Engineer: The target is a DUF6673 domain-containing protein from Clostridium.

Target sequence: MIKINGVEFEFDPFDADEVEKGEKELEKVARKLENPPKNLKSKSESIRYTVKCVGDFLNAVLGEDAAEKVFKGKANFRIAMKAFIEMKEEMVKQDIELEKYMENKLGKYSPNRLERRKNNFNKNKRR

Starting nanobody, numbered sequentially like the target: QVQLQESGGGLVQAGGSLRLSCAASGNDTNPYLLGWYRQAPGKEREFVAAIAWVGLTFYADSVKGRFTISRDNAKNTVYLQMNSLKPEDTAVYYCASLFRSYWGQGTQVTVSS

This is the structural model for those sequences.
Amino acid sequence: MIKINGVEFEFDPFDADEVEKGEKELEKVARKLENPPKNLKSKSESIRYTVKCVGDFLNAVLGEDAAEKVFKGKANFRIAMKAFIEMKEEMVKQDIELEKYMENKLGKYSPNRLERRKNNFNKNKRR
Amino acid sequence: QVQLQESGGGLVQAGGSLRLSCAASGNDTNPYLLGWYRQAPGKEREFVAAIAWVGLTFYADSVKGRFTISRDNAKNTVYLQMNSLKPEDTAVYYCASLFRSYWGQGTQVTVSS
Repeated sequence: MIKINGVEFEFDPFDADEVEKGEKELEKVARKLENPPKNLKSKSESIRYTVKCVGDFLNAVLGEDAAEKVFKGKANFRIAMKAFIEMKEEMVKQDIELEKYMENKLGKYSPNRLERRKNNFNKNKRR
Repeated sequence: QVQLQESGGGLVQAGGSLRLSCAASGNDTNPYLLGWYRQAPGKEREFVAAIAWVGLTFYADSVKGRFTISRDNAKNTVYLQMNSLKPEDTAVYYCASLFRSYWGQGTQVTVSS
């Protein structure tokens, strides 16, 4: 269970299919926001576009009603950014929990390996 | 293939100010959402502020009213003006492309009491 803008959703950050879906949808929303319609001239239009893009992302990852539950009928930029940031943080939460588990279980032998990987962290360099 | 380069960190007394800069370069030089995270020693990384390419901003509650994020799209540079600094603001500050997960190397900010 995860909480996005105070709403609980089912998301398993250890399920390969859910993680793969989440990563693909993150890339999709990034592309849409980096290539907005050329006729977005007003702040209001930009907010609505951002809310739609984030809403589509939430629906794709958390279920078809997710955006409705999170936004509660408001095209609000702050709600969109909070929801996106919280979802992104939940998607990486398992790496933090695994690092804490390894530090706790393996003592000084494993902390050097985990700390070295953490200090050189880049998705490509983690293997 | 974006590169993010932070600058402007340093040592400052409590109550003082610093301005951080984050220059973006490479193939994706205008990311939609740029922002700042910070990480103090022994603590979890925390969100600080973000700005969209249209100028809309979002701040963590802990920095509202003290920090101001701004963006110069012509220079692909984001600025974080930090005023009324407290010892609790001591951290490595990272610039990030928040949608694309690109990170800078970080710049140290140390606020002495």

Analyst: All the structures and binding effects here are computed predictions, not measurements.

Engineer: The first variant combines D28L and L56I. The binder's Asp28 in CDR1 has no steady contact, while Leu56 in CDR2 rests against the target's Lys43, Ile47 and Phe77. Is it worth synthesizing for tighter binding?

Analyst: No, it is predicted to bind worse, so the starting design remains the parent sequence. No reliable binding pose emerges, leaving no contacts to explain why.

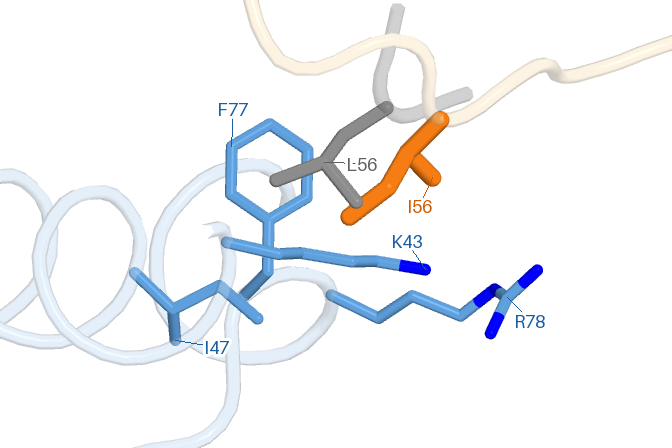
L56I near the target's Lys43, Ile47, Phe77 and Arg78, with the old side chain gray, the new one orange and target residues blue. Each close-up shows one of several predicted models, with close polar atoms joined by dashes; some don't hold up in repeat predictions, and the text doesn't count them.

Engineer: Could S97Y boost binding? Ser97 in CDR3 has no regular contact with the target.

Analyst: Yes, predicted binding improves, and this becomes the parent sequence. Tyr97 only grazes the target's Glu34, and the binder's Ser101 loses its hydrogen bond to the target's Lys88, so the contacts don't explain the gain.

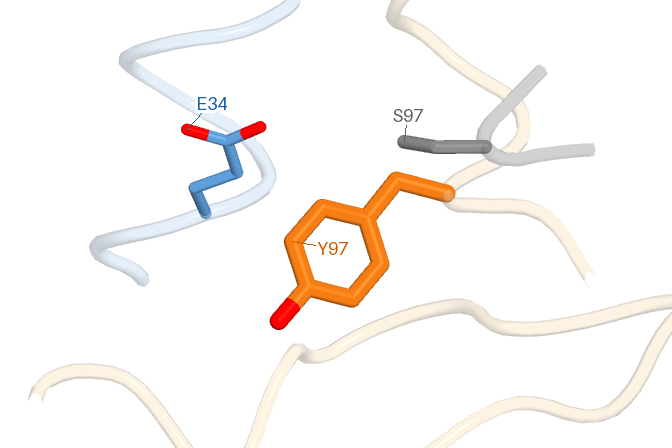
S97Y beside the target's Glu34.

Engineer: Does binding rise after Y32D with L56F? Tyr32 in CDR1 lies against the target's Leu33 and Pro36 and hydrogen-bonds to Thr50 and the Ser46 backbone. Leu56 still meets Lys43, Ile47 and Phe77.

Analyst: No, predicted binding falls sharply, and the complex has no dependable pose. Aspartate puts a charge where a ring covered nonpolar surface, and phenylalanine may crowd the Leu56 site; either could be responsible.

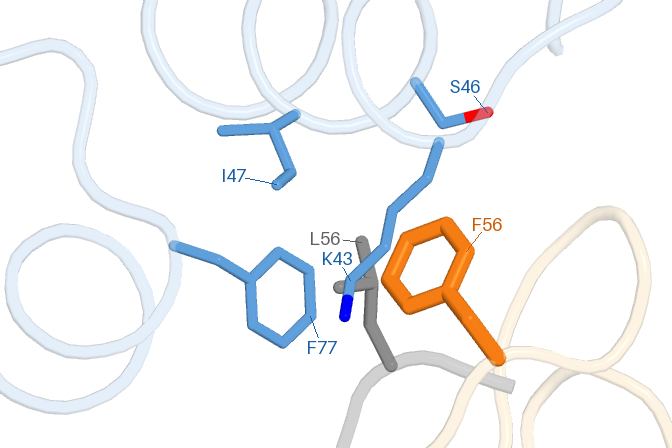
L56F near the target's Lys43, Ser46, Ile47 and Phe77.

Engineer: The binder's Leu33 in CDR1 touches the target's Met81, and its Val54 in CDR2 just brushes Lys43 and Ser46. True or false: L33Y with V54F changes binding very little.

Analyst: False; predicted binding improves, and both join the parent sequence. Tyr33 contacts the target's Leu33 and hydrogen-bonds to Thr50, while Phe54 spreads across Lys43, Ser46, Ile47 and Phe77. The larger rings plausibly fill space the smaller residues left open, though their shares can't be separated.

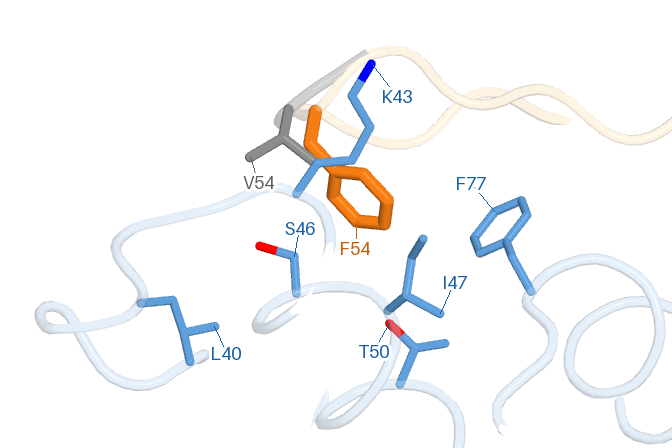
V54F among the target's Leu40, Lys43, Ser46, Ile47, Thr50 and Phe77.

Engineer: Do L56I, F58L and F99L together improve binding, or are they a liability? Leu56 has its usual partners. Phe58 in CDR2 covers the target's Arg78, Met81, Lys82 and Ile85, and Phe99 in CDR3 covers Ala30, Leu33, Met81 and Phe84.

Analyst: They are a predicted liability. The binder shifts: Ile56 loses Ile47, Leu58 loses Met81 and Ile85, and Leu99 loses Ala30 and Met81. Its Tyr33 also gives up the Thr50 hydrogen bond. Thinner hydrophobic packing is the likely cost.

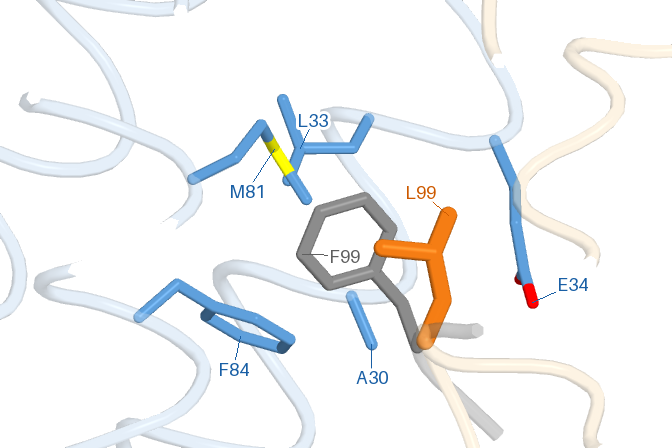
F99L near the target's Ala30, Leu33, Glu34, Met81 and Phe84.

Engineer: Is Y32F with Y102A worth making? Tyr32 now sits against the target's Glu34 and Pro36, and Tyr102 in CDR3 against Lys125.

Analyst: No, it is expected to bind far worse. The pose moves, Phe32 settles against the target's Leu33, Pro36, Leu40 and Ser46, and Ala102 makes no steady contact. Without its hydroxyl, the ring at 32 may prefer a more hydrophobic spot and displace the binder, but that mutation isn't isolated.

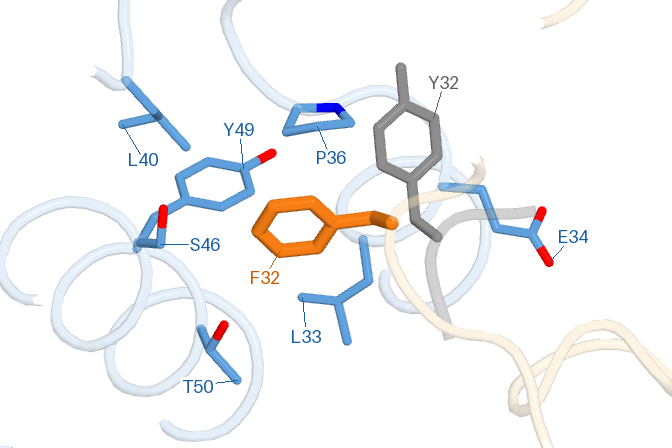
Y32F near the target's Leu33, Glu34, Pro36, Leu40, Ser46, Tyr49 and Thr50.

Engineer: Could F58L, L98I and S101D strengthen binding? Phe58 covers the target's Arg78, Met81, Lys82 and Ile85. In CDR3, Leu98 makes a backbone hydrogen bond to Lys88, and Ser101 has no stable partner.

Analyst: Yes, predicted binding improves, and all three enter the parent sequence. Asp101 forms a salt bridge with the target's Lys88 and touches Phe121. Ile98 and the binder's Tyr33 reach Met81, Thr57 gains a backbone hydrogen bond to Arg78, and Leu58 keeps all but Ile85. The charge pair and packing around Met81 may both contribute.

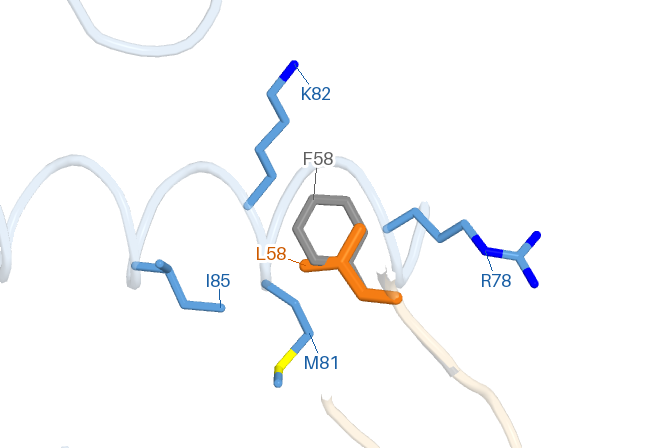
F58L beside the target's Arg78, Met81, Lys82 and Ile85.

Engineer: Does binding go up with Y33H and T57Y? Tyr33 contacts the target's Leu33, Thr50 and Met81, hydrogen-bonding to Thr50. Thr57 in CDR2 has that backbone bond to Arg78.

Analyst: No, it drops steeply in the prediction. His33 keeps only the target's Leu33, Tyr57 merely skims Phe77, and the binder's Phe54 leaves Ile47 and Phe77. Histidine is probably too short and polar to replace tyrosine, though Tyr57 may also disturb its loop.

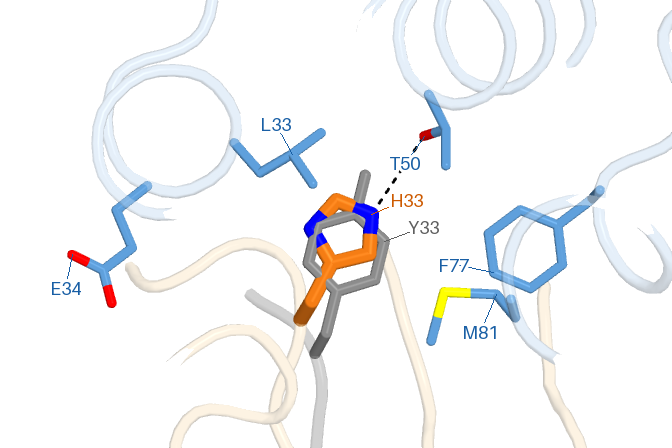
Y33H near the target's Leu33, Glu34, Thr50, Phe77 and Met81.

Engineer: Ala52 in CDR2 touches the target's Phe77. True or false: A52F makes little difference.

Analyst: False; predicted binding deteriorates badly. Phe52 contacts Phe77 and Met81, but the pose changes, the binder's Tyr32 loses Glu34 and Pro36, and Tyr33 loses its Thr50 hydrogen bond. There seems to be too little room for a ring here.

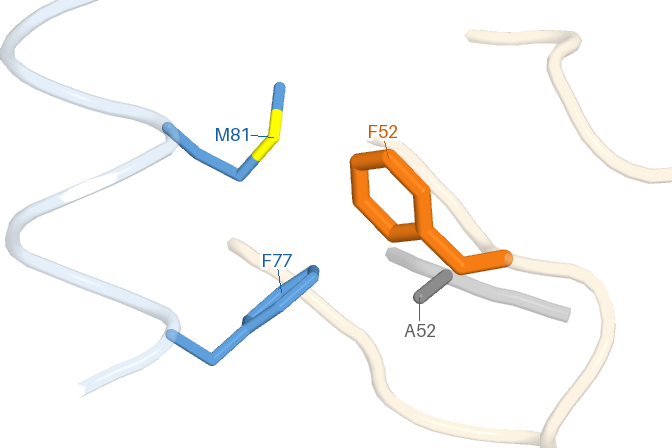
A52F against the target's Phe77 and Met81.

Engineer: Is L56I alone an improvement or a liability? Leu56 still rests on the target's Lys43, Ile47 and Phe77.

Analyst: A liability, by the prediction. Ile56 keeps the same partners, although the binder's Leu58 loses Lys82. The contacts explain little; branching nearer the backbone may simply fit less well.

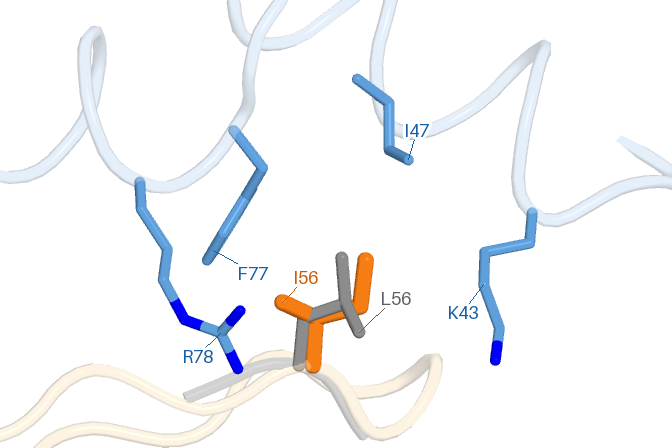
L56I beside the target's Lys43, Ile47, Phe77 and Arg78.

Engineer: Would N27R, Y97R and Y102V be worth synthesizing together? Asn27 in CDR1 has no steady contact, Tyr97 grazes the target's Glu34, and Tyr102 touches Lys125.

Analyst: Probably not; predicted binding is about level, so the parent sequence stays. Arg97 forms a salt bridge with Glu34, Arg27 and Val102 find no lasting partner, and the binder's Ile98 loses Met81. Gains and losses may cancel, or these positions may matter little.

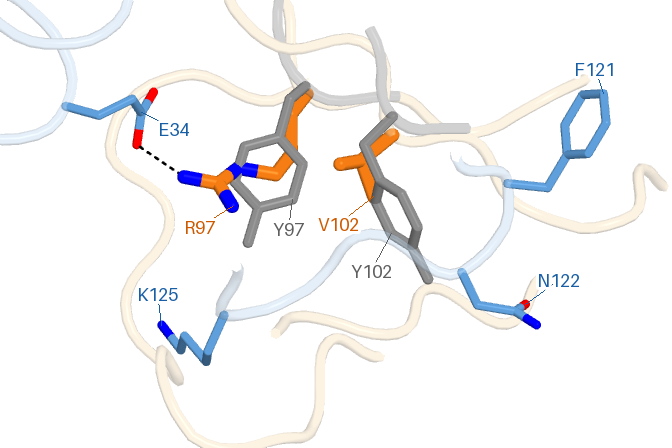
Y102V and Y97R near the target's Glu34, Phe121, Asn122 and Lys125.

Engineer: Could L56I boost binding when paired with D101A? Leu56 meets the target's Lys43, Ile47 and Phe77, and Asp101 pairs with Lys88 and touches Phe121.

Analyst: No, predicted binding is much weaker. Ile56 retains its partners, but Ala101 hardly reaches Lys88 and the pose shifts. Since L56I alone costs less, Asp101 and its salt bridge probably help anchor the binder.

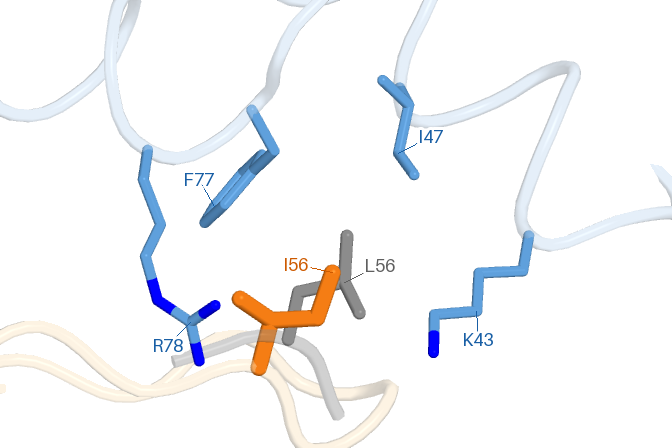
L56I with the target's Lys43, Ile47, Phe77 and Arg78.

Engineer: Does binding rise after Y33S, L58E and Y102N? Tyr33 engages the target's Leu33, Thr50 and Met81, Leu58 lies along Arg78, Met81 and Lys82, and Tyr102 meets Lys125.

Analyst: No, it falls a long way in the prediction. Glu58 keeps its neighbors and adds a salt bridge to Arg78, but Ser33 and Asn102 lose contact and the binder moves. The new charge pair apparently can't make up for the missing aromatic packing.

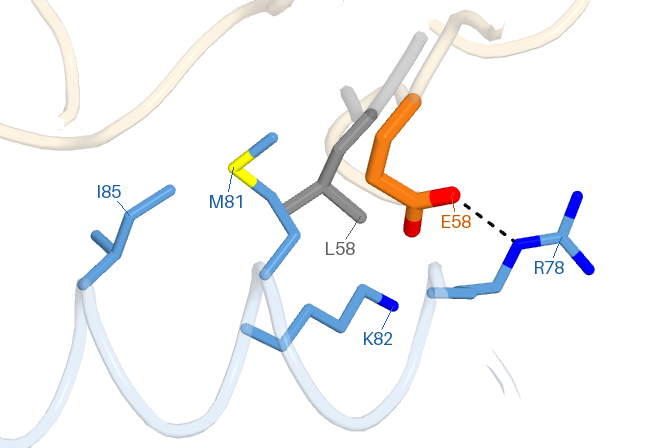
L58E beside the target's Arg78, Met81, Lys82 and Ile85.

Engineer: Phe54 covers the target's Ser46, Ile47 and Phe77, and Leu58 covers Arg78, Met81 and Lys82. True or false: F54V with L58E leaves binding much the same.

Analyst: False; modelled binding is far worse. Glu58 forms salt bridges with Arg78 and Lys82, yet Val54 only brushes Lys43 and Ser46. The pose shifts, and the binder's Ala52 loses Phe77. Exposed salt bridges often add little because water competes for the charges, so lost hydrophobic contact may dominate.

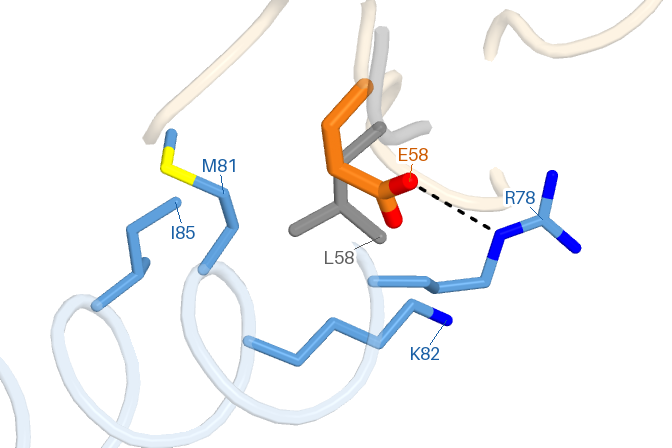
L58E near the target's Arg78, Met81, Lys82 and Ile85.

Engineer: Do Y32F, Y33F and F54P help or hurt? Tyr32 touches the target's Glu34 and Pro36. Tyr33 meets Leu33 and Met81 and bonds to Thr50, while Phe54 covers Ser46, Ile47 and Phe77.

Analyst: They are predicted to hurt greatly. Phe32 touches only the target's Leu33. Phe33 keeps its packing and adds Phe77 but cannot hydrogen-bond to Thr50, and Pro54 makes no steady contact. The missing hydroxyls and the missing ring could all contribute.

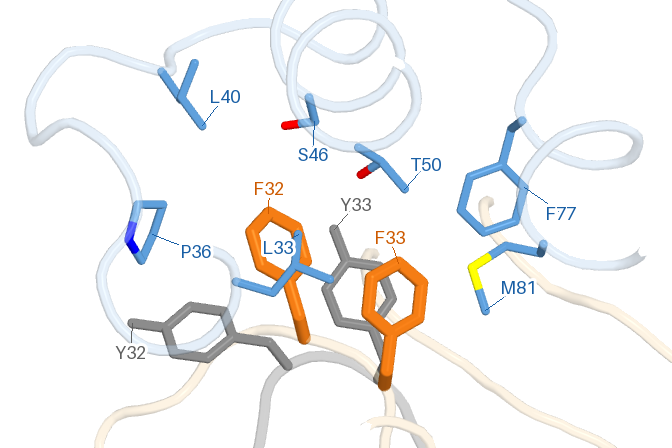
Y33F and Y32F among the target's Leu33, Pro36, Leu40, Ser46, Thr50, Phe77 and Met81.

Engineer: Is a variant with L56M, I98V and R100D worth making? Leu56 contacts the target's Lys43, Ile47 and Phe77, Ile98 contacts Met81, and Arg100 in CDR3 lies against Ala30 and Glu34.

Analyst: No, it is expected to bind worse. Met56 keeps the same partners, while the shorter Val98 only skims Met81, Phe84 and Lys88. Asp100 trades its contacts for a backbone hydrogen bond to Lys88 and a salt bridge with Arg127. Looser CDR3 packing may be the cause.

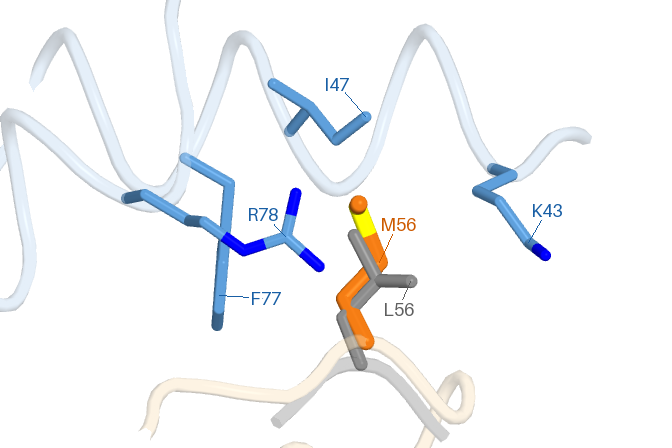
L56M beside the target's Lys43, Ile47, Phe77 and Arg78.

Engineer: Could G26W, Y97H and R100A boost binding? Gly26 in CDR1 has no regular contact, Tyr97 grazes the target's Glu34, and Arg100 rests on Ala30 and Glu34.

Analyst: No, predicted binding declines. Trp26 finds no partner, His97 still only grazes Glu34, Ala100 scarcely reaches Ala30, and the binder's Ile98 loses Met81. Both variants replacing Arg100 fare worse, which suggests, without isolating it, that its long side chain is useful.

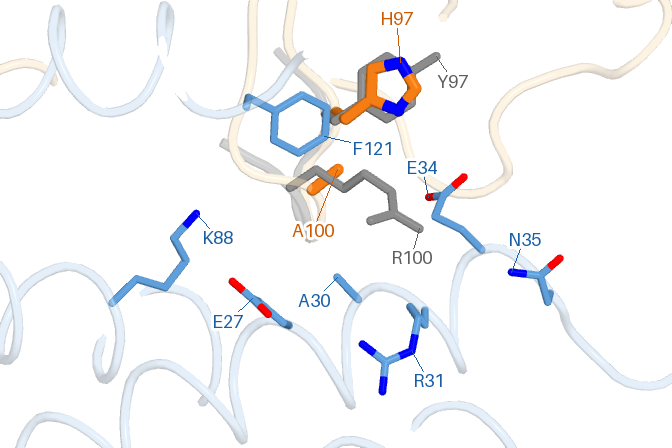
R100A and Y97H near the target's Glu27, Ala30, Arg31, Glu34, Asn35, Lys88 and Phe121.

Engineer: Does binding rise with G26N and F54R? Gly26 has no partner, and Phe54 covers the target's Ser46, Ile47 and Phe77.

Analyst: No, predicted binding falls sharply. Asn26 makes no steady contact, and Arg54 lies against Ser42 and Lys43, away from Ile47 and Phe77. A positive charge probably suits neither that hydrophobic patch nor the neighboring lysine.

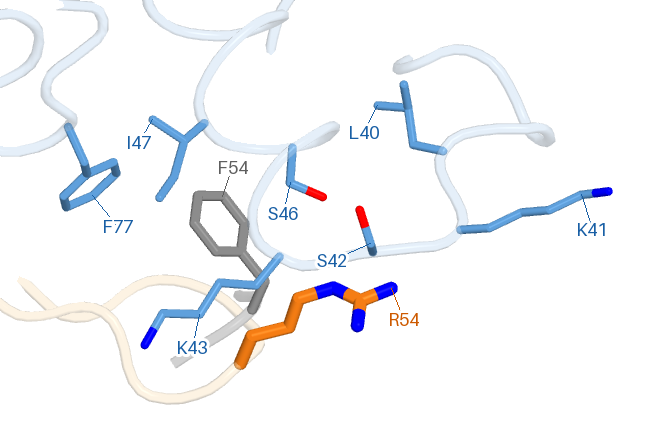
F54R near the target's Leu40, Lys41, Ser42, Lys43, Ser46, Ile47 and Phe77.

Engineer: Which design is best overall?

Analyst: The one carrying L33Y, V54F, F58L, S97Y, L98I and S101D. It is predicted to bind far better than the start, with a confidently modelled interface.

Final sequence: QVQLQESGGGLVQAGGSLRLSCAASGNDTNPYYLGWYRQAPGKEREFVAAIAWFGLTLYADSVKGRFTISRDNAKNTVYLQMNSLKPEDTAVYYCAYIFRDYWGQGTQVTVSS

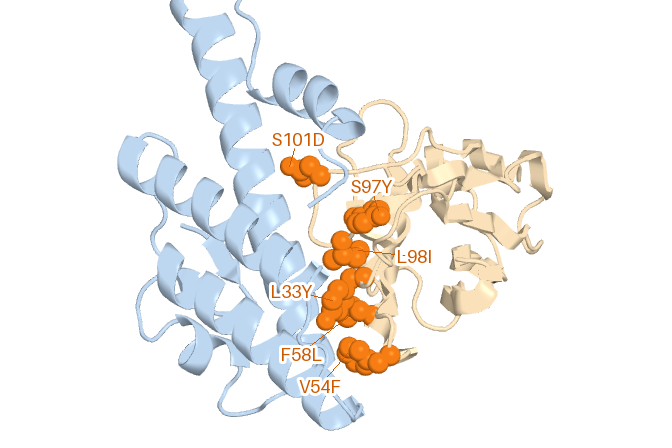
The whole final complex, with the target pale blue, the binder pale orange and side chains that differ from the start as orange spheres.

Engineer: So what does this target want from a binder?

Analyst: The predictions favor close hydrophobic packing on its helices, with a few well-placed polar bonds. Around the target's Ile47 and Phe77, that means an aromatic ring at binder position 54, leucine at 56 and a small residue at 52. The binder's Tyr33 spans the target's Leu33 and Met81 and hydrogen-bonds to Thr50, with Tyr32 alongside on Pro36. Leu58, Ile98 and Phe99 add nonpolar cover around Met81, Arg100 lies along Ala30 and Glu34, and an acidic residue at 101 pairs with Lys88. Positions 97 and 102 look more tolerant.

The predictions disfavor a bulky ring at 52, isoleucine at 56 and removing the charge at 101. With less certainty, since those mutations come in combinations, they also disfavor replacing Tyr32, Tyr33 or Phe54, or giving up packing to gain surface salt bridges.